A nanobody against the endonuclease VapC

The starting design is a 122-residue nanobody modelled against a mostly helical face of the tRNA(fMet)-specific endonuclease VapC from Aurantimicrobium. All structures and effects described here come from computational prediction of the interface, not from measurement.

Target sequence: MGYLFDTNILIHLDRHGDMKLAERIQDVLPSSGISAIAVMEMYYGVARSTRVETNLVKTQSLLSIIPIFEFTAADAYETGMLRAELARAGTPVGPFDVCIAGQARARKLTLVTANSREFERVPGLKVENWLVS

Starting design: EVQLLESGGGEVQPGGSLRLSCAASGFTLSDYDNSWYRQAPGKQREWVSVIRKNGETRYAESVKGRFTISRDNAKNTLYLQMSSLRAEDTAVYYCTSHPNVLRAILLGEGYWGQGTLVTVKP

A model of the two together, with the target as the first chain:
């Protein structure tokens, strides 16, 4: 059983130094990882930060520990199907979020996110929020 | 009490090899994640490699394929085998021990040795 972490889980870990979250993440590697879509969002945050060089080194070090899951054609197929399903249901999800959700569903991974409410309506997707007790 | 003592640093030619050692005392090294960090003059300290308590190893991209981390549990000692050394590898190398490498990278937490200098001649 594997997990797909979204960006906000790793941002929380960085900002709060949550020991229990860090241990939980480590315990499920390497079968778990972060989407390349979320990595893009992390580097965007680095590029906009006031301490670009410092944050880049830290982000690169972190991503040497946590596997990056490439966004494949199979992930794209599932994402397209999911996007249509959500449009028909009147419950659209943001363009990057739908890619991450589609990848998790395509690979039968559990999505770990701080925003579980937004993803709960995604059919066929297990969602967990590791930031709540 | 609790100590991490690095050794094996020195001067080396480009393309050369060194083996760094870090003897731990006062605690069991394999109960923790153990890392090497380095700090070049005028640069920020950077993570180099980890061996996790479960034995899994990871490397910074800049050293992958050239450096090998290992741990001898019987001797309670951490090693870094460095090969194909380049001028940019010149730094003080620090042995560290920490409960969790993700937290160590993010927050700088853990026990730290005093460091051993590696100089790769230009």
């Amino acid at each position: 059983m594997g997990y797909l972490f979204d960006t906000n889980i790793l941002i929380h870990l960085d900002r709060h130094g949550d020991m229990k979250l860090a241990e939980r993440i480590q315990d499920v590697l390497p079968s778990s990882g972060i989407s390349a879509i979320a990595v893009m969002e992390m580097y965007y945050g680095v590029a906009r930060s006031t301490r670009v060089e410092t944050n880049l080194v830290k982000t690169q070090s972190l991503l040497s520990i946590i596997p990056i899951f490439e966004f494949t054609a199979a992930d794209a197929y599932e994402t397209g199907m999911l996007r249509a399903e959500l449009a028909r249901a009147g419950t659209p999800v943001g363009p990057f979020d739908v890619c991450i959700a589609g990848q998790a569903r395509a690979r039968k991974l559990t999505l770990v996110t701080a925003n579980s409410r937004e993803f709960e309506r995604v059919p066929g997707l297990k969602v967990e929020n590791w930031l709540v007790s | 009490e609790v100590q991490l003592l690095e050794s094996g640093g020195g001067e080396v030619q480009p393309g050369g090899s060194l083996r760094l050692s870090c003897a731990a005392s006062g605690f069991t090294l394999s109960d923790y994640d153990n890392s090497w960090y380095r700090q070049a003059p005028g640069k920020q300290r950077e993570w180099v490699s980890v061996i996790r308590k479960n034995g899994e190893t990871r490397y910074a991209e800049s050293v992958k394929g050239r450096f090998t981390i290992s741990r001898d549990n019987a001797k309670n000692t951490l090693y870094l085998q460095m090969s194909s050394l380049r001028a940019e590898d010149t730094a003080v190398y620090y042995c560290t021990s920490h409960p969790n490498v993700l937290r160590a990278i993010l927050l700088g937490e853990g026990y730290w040795g005093q460091g051993t200098l590696v100089t790769v001649k230009p």

Numbering is sequential along each chain rather than by an antibody scheme. The binder's CDR3 loop supplies most contacts: V101, L102, I105 and L106 cover a patch that includes target L13, I25 and I65, while N100, R103 and L107 lie along target G17, M19 and A22. Binder D33 and R52 hydrogen-bond to target Q26. From the framework, W47 rests on target S61, S64 and I65, and Q44 hydrogen-bonds to target T54. Each candidate is made from the running best, initially this design.

Given V101->F, the candidate is expected to fall far short of the running best in binding. The valine touches target I65 and hydrogen-bonds through its backbone to target Q26. With phenylalanine, no reliable bound arrangement emerges, perhaps because the ring is too large for that space.

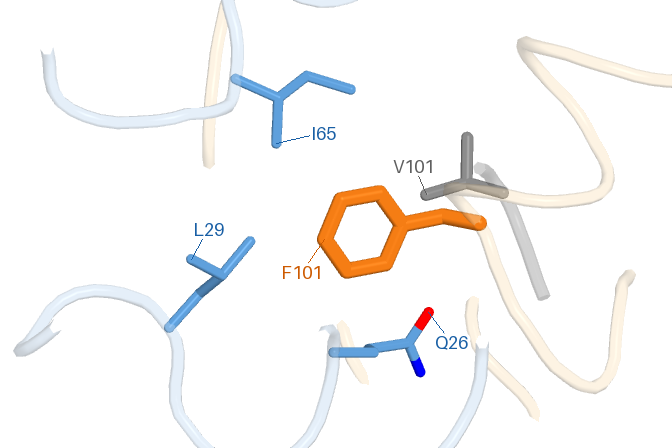
V101->F near target Q26, L29 and I65, with the old side chain gray, the new one orange and target residues blue. Dashes in these pictures mark polar contacts in a single prediction; some don't hold up in repeat predictions, and the text doesn't count them.

The modelled complex suggests that R52->L/N100->Y/L102->S greatly loosens binding. In the running best, R52 and N100 hydrogen-bond to the target backbone at Q26 and A22, and L102 sits among target L13, I25, I65 and I66. The candidate cannot be placed with confidence. Serine seems a poor partner for those nonpolar residues, but any of the changes could be responsible.

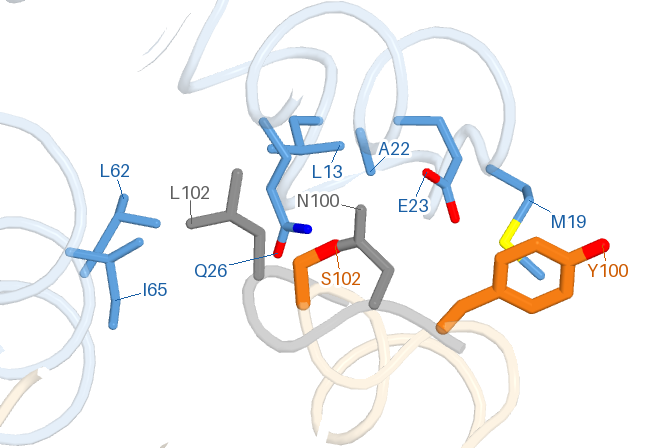
L102->S and N100->Y laid onto the earlier design's pose, near target L13, A22, Q26 and I65.

Under K53->H/V101->M/L106->Q, interaction with the target is predicted to be strongly disfavoured. Binder K53 has no lasting contact, whereas V101 meets target I65 and L106 lies against target L13, D14 and K58. The candidate finds no dependable pose. A polar amide in place of L106 may spoil nonpolar packing, though its effect is not isolated.

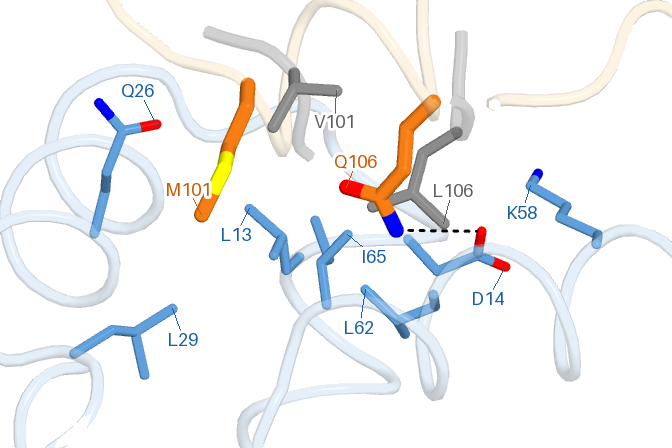
L106->Q and V101->M near target L13, D14, Q26, K58 and I65.

Introducing L107->H increases the binder's predicted affinity. Leucine at this CDR3 position simply rests against target G17. Histidine keeps that contact and adds hydrogen bonds to the backbone of target L13 and D14. Backbone groups near the end of a helix often lack partners, which may explain why a polar ring suits the spot. The change is carried forward.

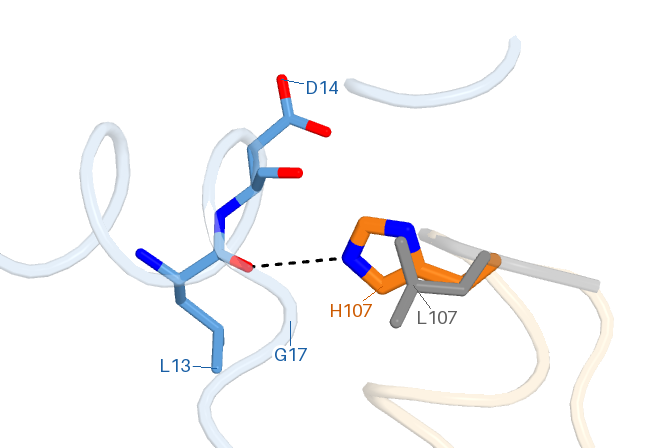
L107->H beside target L13, D14 and G17.

With N100->M/I105->K/E109->W, computed binding comes out much weaker than for the running best. Before these CDR3 changes, N100 hydrogen-bonds to target A22 and Q26, I105 lies on target S61 and I65, and E109 grazes target M19. Afterwards the placement is uncertain. Losing the amide and bringing a charge into a packed position are both plausible costs, and they cannot be separated here.

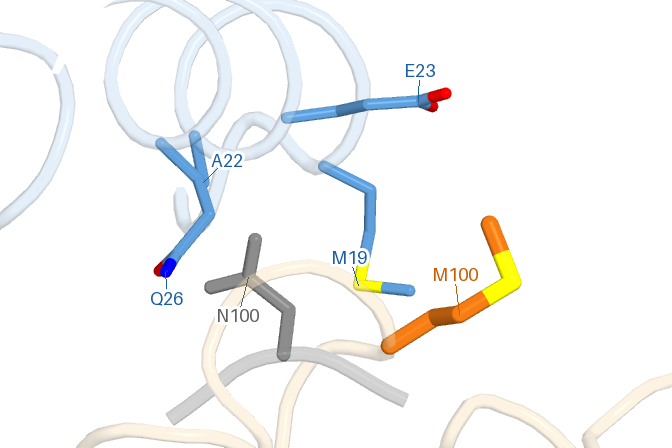
N100->M near target M19, A22, E23 and Q26.

Versus the running best, the R58->Y candidate is predicted to be the stronger binder. Both side chains at this CDR2 position lean on target I65, and binder L102 now also reaches target L62. An aromatic ring is probably a better neighbour for isoleucine than a flexible, charged arginine. The running best now carries Y58 and H107.

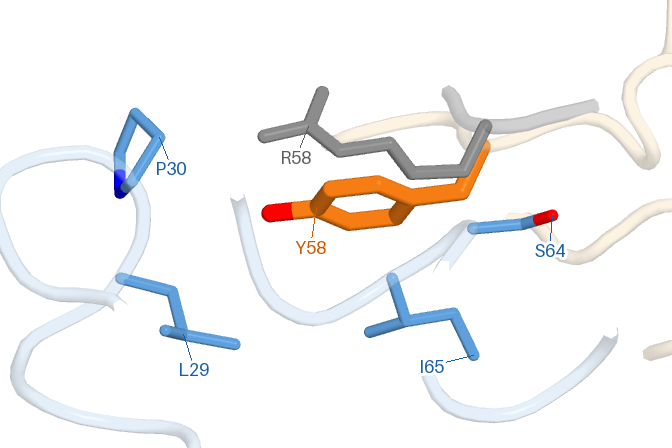
R58->Y near target L29, P30, S64 and I65.

Given R103->I, the candidate is expected to surpass the running best in binding. The arginine in CDR3 hydrogen-bonds to the backbone of target G17 and touches target M19 and A22. Isoleucine gives up the bond but nestles against all three and target L13. Binder N100 gains contact with target M19 and L106 gains a backbone hydrogen bond to target K58, while the bonds from N100 to target A22 and from V101 to target Q26 disappear. This largely nonpolar site appears to prefer an uncharged side chain, and I103 is kept.

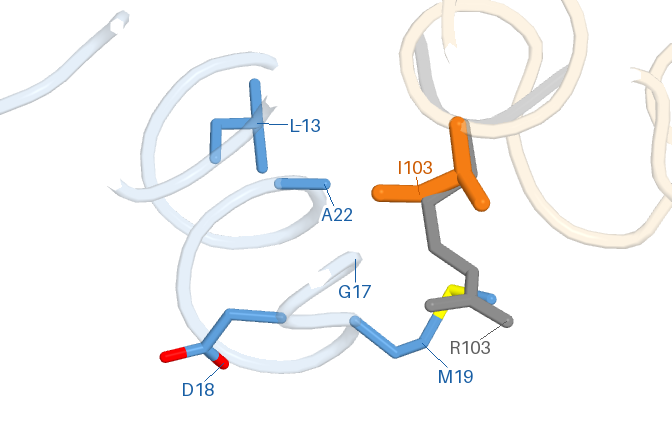
R103->I among target L13, G17, M19 and A22.

The modelled complex suggests that D33->L greatly loosens binding. In the running best, this CDR1 aspartate only brushes target Q26, yet leucine leaves the binder without a convincing pose. So light a contact does not explain so large a loss.

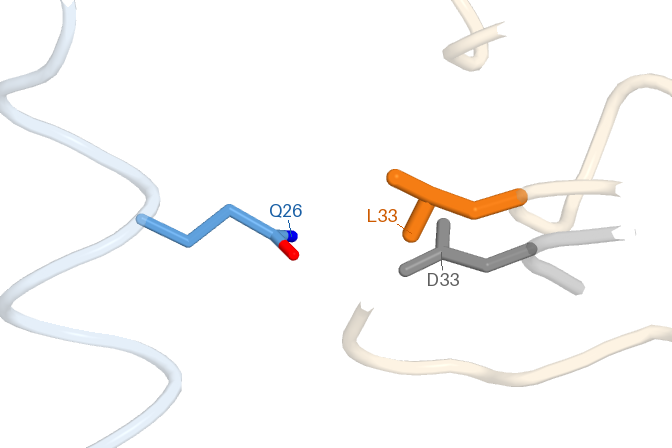
D33->L beside target Q26.

Under D33->H, interaction is predicted to be strongly disfavoured. Histidine both touches and hydrogen-bonds to target Q26, and binder N100 and V101 regain their lost bonds. However, binder R52 and L102 stop packing against Q26, and L106 loses its bond to target K58. A larger residue at position 33 may crowd its neighbours around Q26, an interpretation that would also fit leucine.

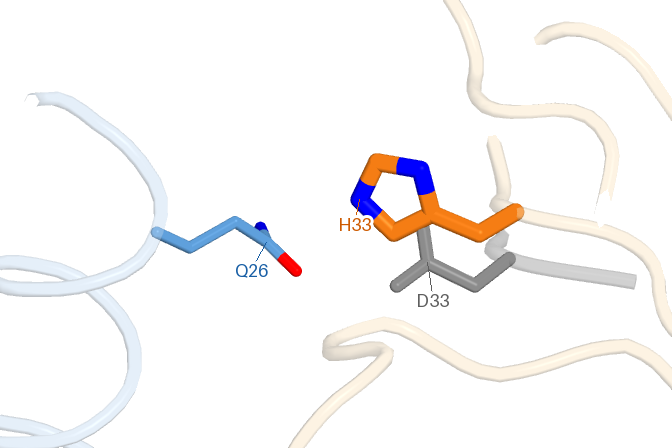
D33->H beside target Q26.

Introducing I105->T sharply decreases predicted affinity. Isoleucine here spans target K58 and S61, while the shorter, more polar threonine reaches only S61. Although binder N100 regains its bond to target A22, the hydrogen bonds from Q44 to target T54 and from L106 to target K58 are lost, as is the contact of Y58 with target I65. The isoleucine probably helps seat both loop and framework along this helix.

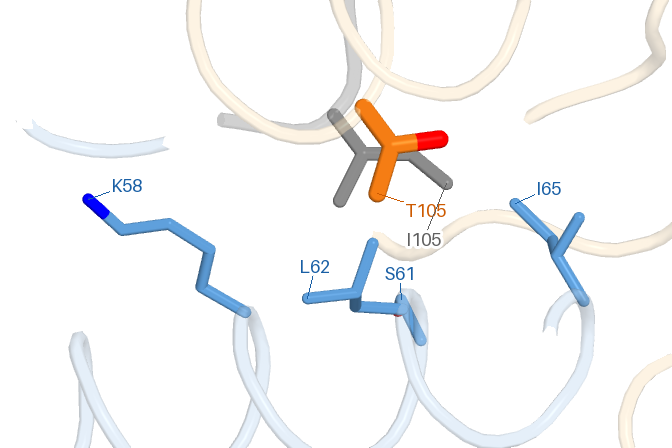
I105->T near target K58, S61, L62 and I65.

With N100->S, computed binding comes out about equal to the running best. Serine loses the asparagine's packing against target M19 and A22 but keeps a hydrogen bond to target Q26, which also gains bonds from the binder backbone at V101 and L102. These may offset the lost packing. The running best retains N100.

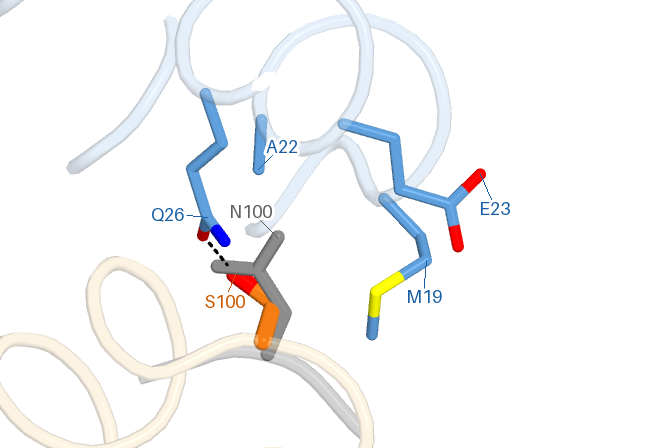
N100->S near target M19, A22, E23 and Q26.

Versus the running best, the V101->I candidate is predicted to be about as good a binder. Either residue touches target I65, and no other contacts shift. The position seems to have room for one more carbon, though not for phenylalanine's ring. V101 stays.

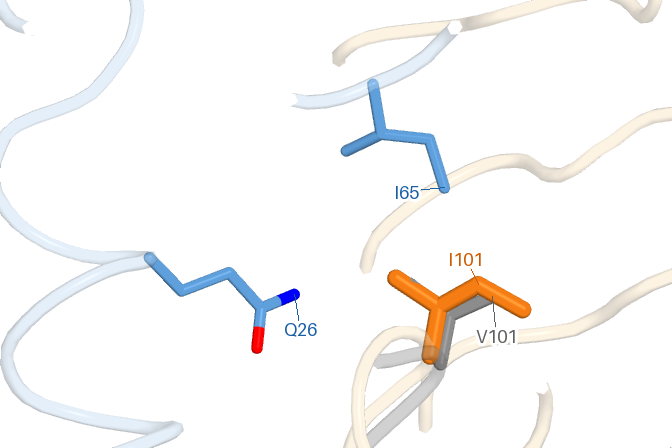
V101->I beside target Q26 and I65.

Given I103->Y, the candidate is expected to roughly equal the running best in binding. Tyrosine keeps target G17, M19 and A22 but exchanges target L13 for D18. Nearby, binder N100 and V101 recover hydrogen bonds, while L102 loses contact with target L13 and L62. Gains and losses apparently cancel, and the change is not adopted.

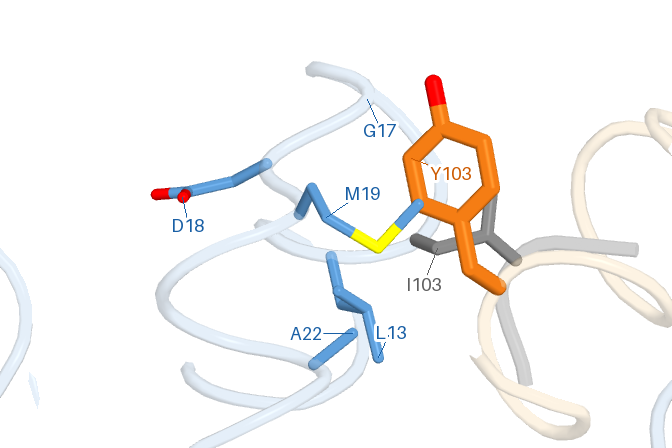
I103->Y among target L13, G17, D18, M19 and A22.

The modelled complex suggests that I103->V leaves binding essentially unchanged. Valine still meets target G17 and M19 but no longer reaches target L13 or A22. Since three uncharged residues of different sizes fare alike, the earlier gain may owe more to removing arginine than to an exact fit. I103 remains.

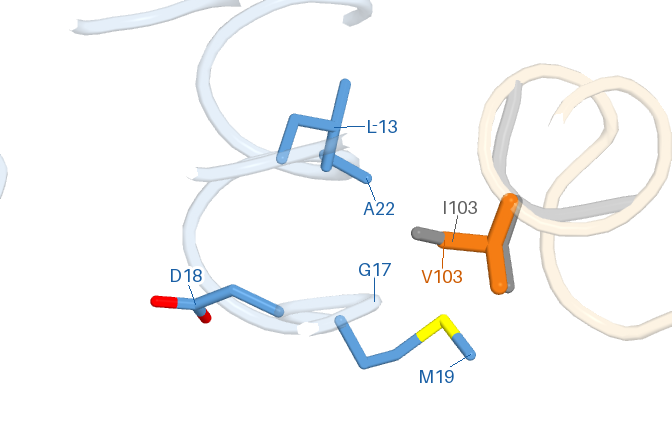
I103->V among target L13, G17, D18, M19 and A22.

Under Y58->E/I103->F/I105->H, interaction is predicted to be strongly disfavoured. The replaced residues cover target I65, the patch around target M19, and target K58 and S61, respectively. The candidate has no trustworthy pose. The tolerance of tyrosine at 103 makes phenylalanine a less likely cause than the charge at binder position 58 or the polar ring at 105, but none is tested alone.

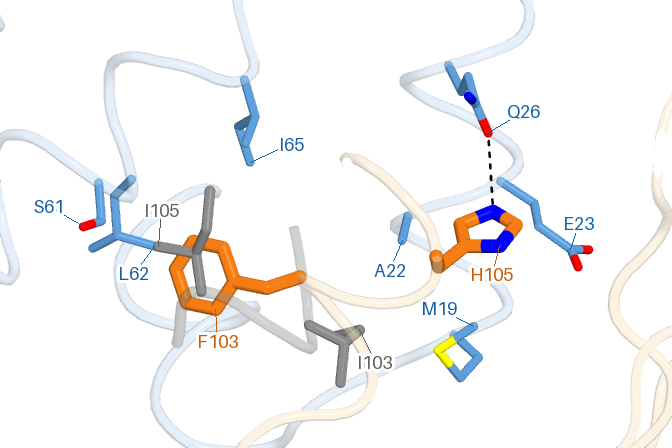
I103->F and I105->H near target M19, A22, S61, L62 and I65.

Introducing N34->D/E56->L/A104->L increases predicted affinity. None of the original residues, in CDR1, CDR2 and CDR3 respectively, makes steady contact with the target. Of the replacements, only L56 reaches it, skimming target P30. Binder N100 meanwhile gains packing against target Q26 and a bond to the backbone of target A22. The benefit may come indirectly through loop shape, but the contacts do not settle this, and no single change can be credited. All three enter the running best.

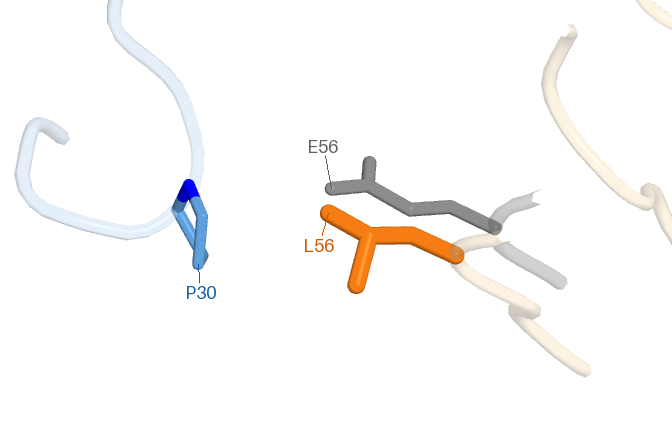
E56->L beside target P30.

With D33->G, computed binding comes out weaker than for the running best. The aspartate by now hydrogen-bonds to target Q26, whereas glycine makes no stable contact. Binder N100 loses its bond to Q26, L102 its packing there, and V101 its contact with target I65. New interactions, including bonds from binder R52 to the backbone of target L29 and from the backbone of binder P99 to Q26, apparently do not compensate. D33 is retained.

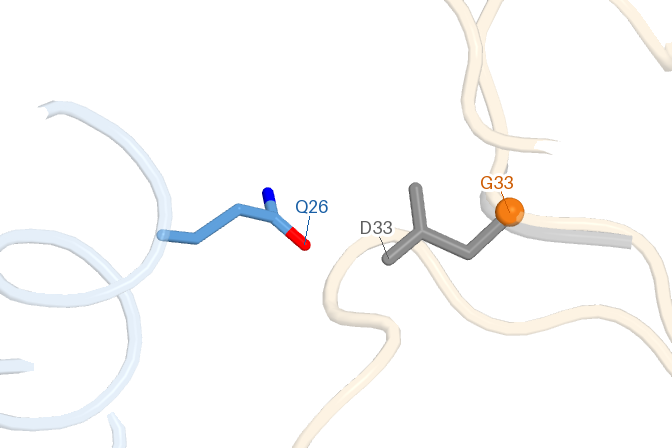
D33->G beside target Q26.

Versus the running best, the L102->Q candidate is predicted to be by far the weaker binder. The leucine contacts target L13, I25, Q26, L62 and I65, bridging separate helices, and with glutamine no well-defined complex is found. The two side chains are similar in size, so the likely cost is burying a polar amide among nonpolar neighbours.

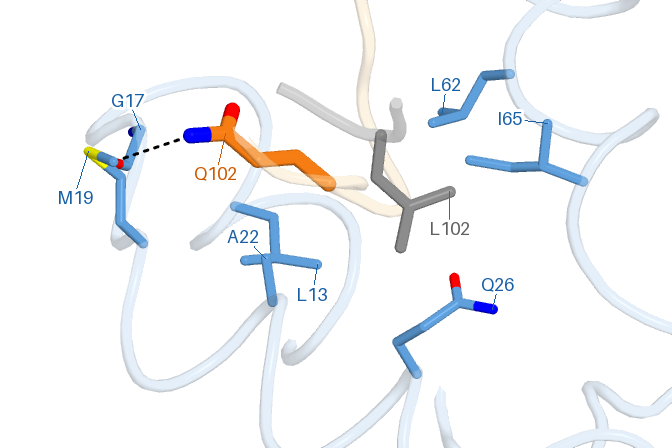
L102->Q near target L13, Q26, L62 and I65.

The best design overall combines N34->D/E56->L/R58->Y/R103->I/A104->L/L107->H. It is predicted to bind far better than the starting design, and its interface is modelled with confidence.

Final design: EVQLLESGGGEVQPGGSLRLSCAASGFTLSDYDDSWYRQAPGKQREWVSVIRKNGLTYYAESVKGRFTISRDNAKNTLYLQMSSLRAEDTAVYYCTSHPNVLILILHGEGYWGQGTLVTVKP

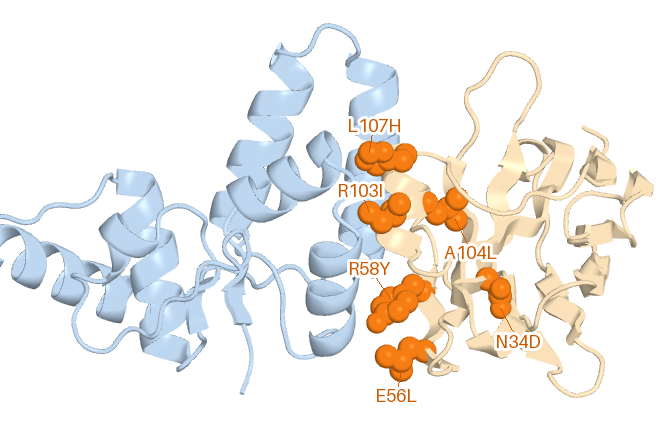
The final complex, with the target pale blue, the binder pale orange and side chains that differ from the start as orange spheres.

On this face of VapC, the predictions favour a nonpolar CDR3 core with hydrogen bonds at its edges. Binder L102 belongs at the centre, against target L13, I25, L62 and I65, supported by valine or isoleucine at 101 and isoleucine at 105. Binder L106, W47, Q44 and R52 also form part of the interface, although their individual contributions are untested. Position 103 does better with isoleucine, valine or tyrosine than with arginine, and binder position 58 prefers tyrosine to arginine beside target I65.

At the edges, the predictions favour histidine at 107, facing the target backbone near D14, and a polar group of residues around target Q26, with aspartate at 33 and asparagine or serine at 100. Binder D34, L56 and L104 are favoured as a set. The changes to avoid are polar replacements at 102 or 105, a bulky ring at 101, and exchanging D33 for leucine, histidine or glycine, even when the replacement makes more contact of its own.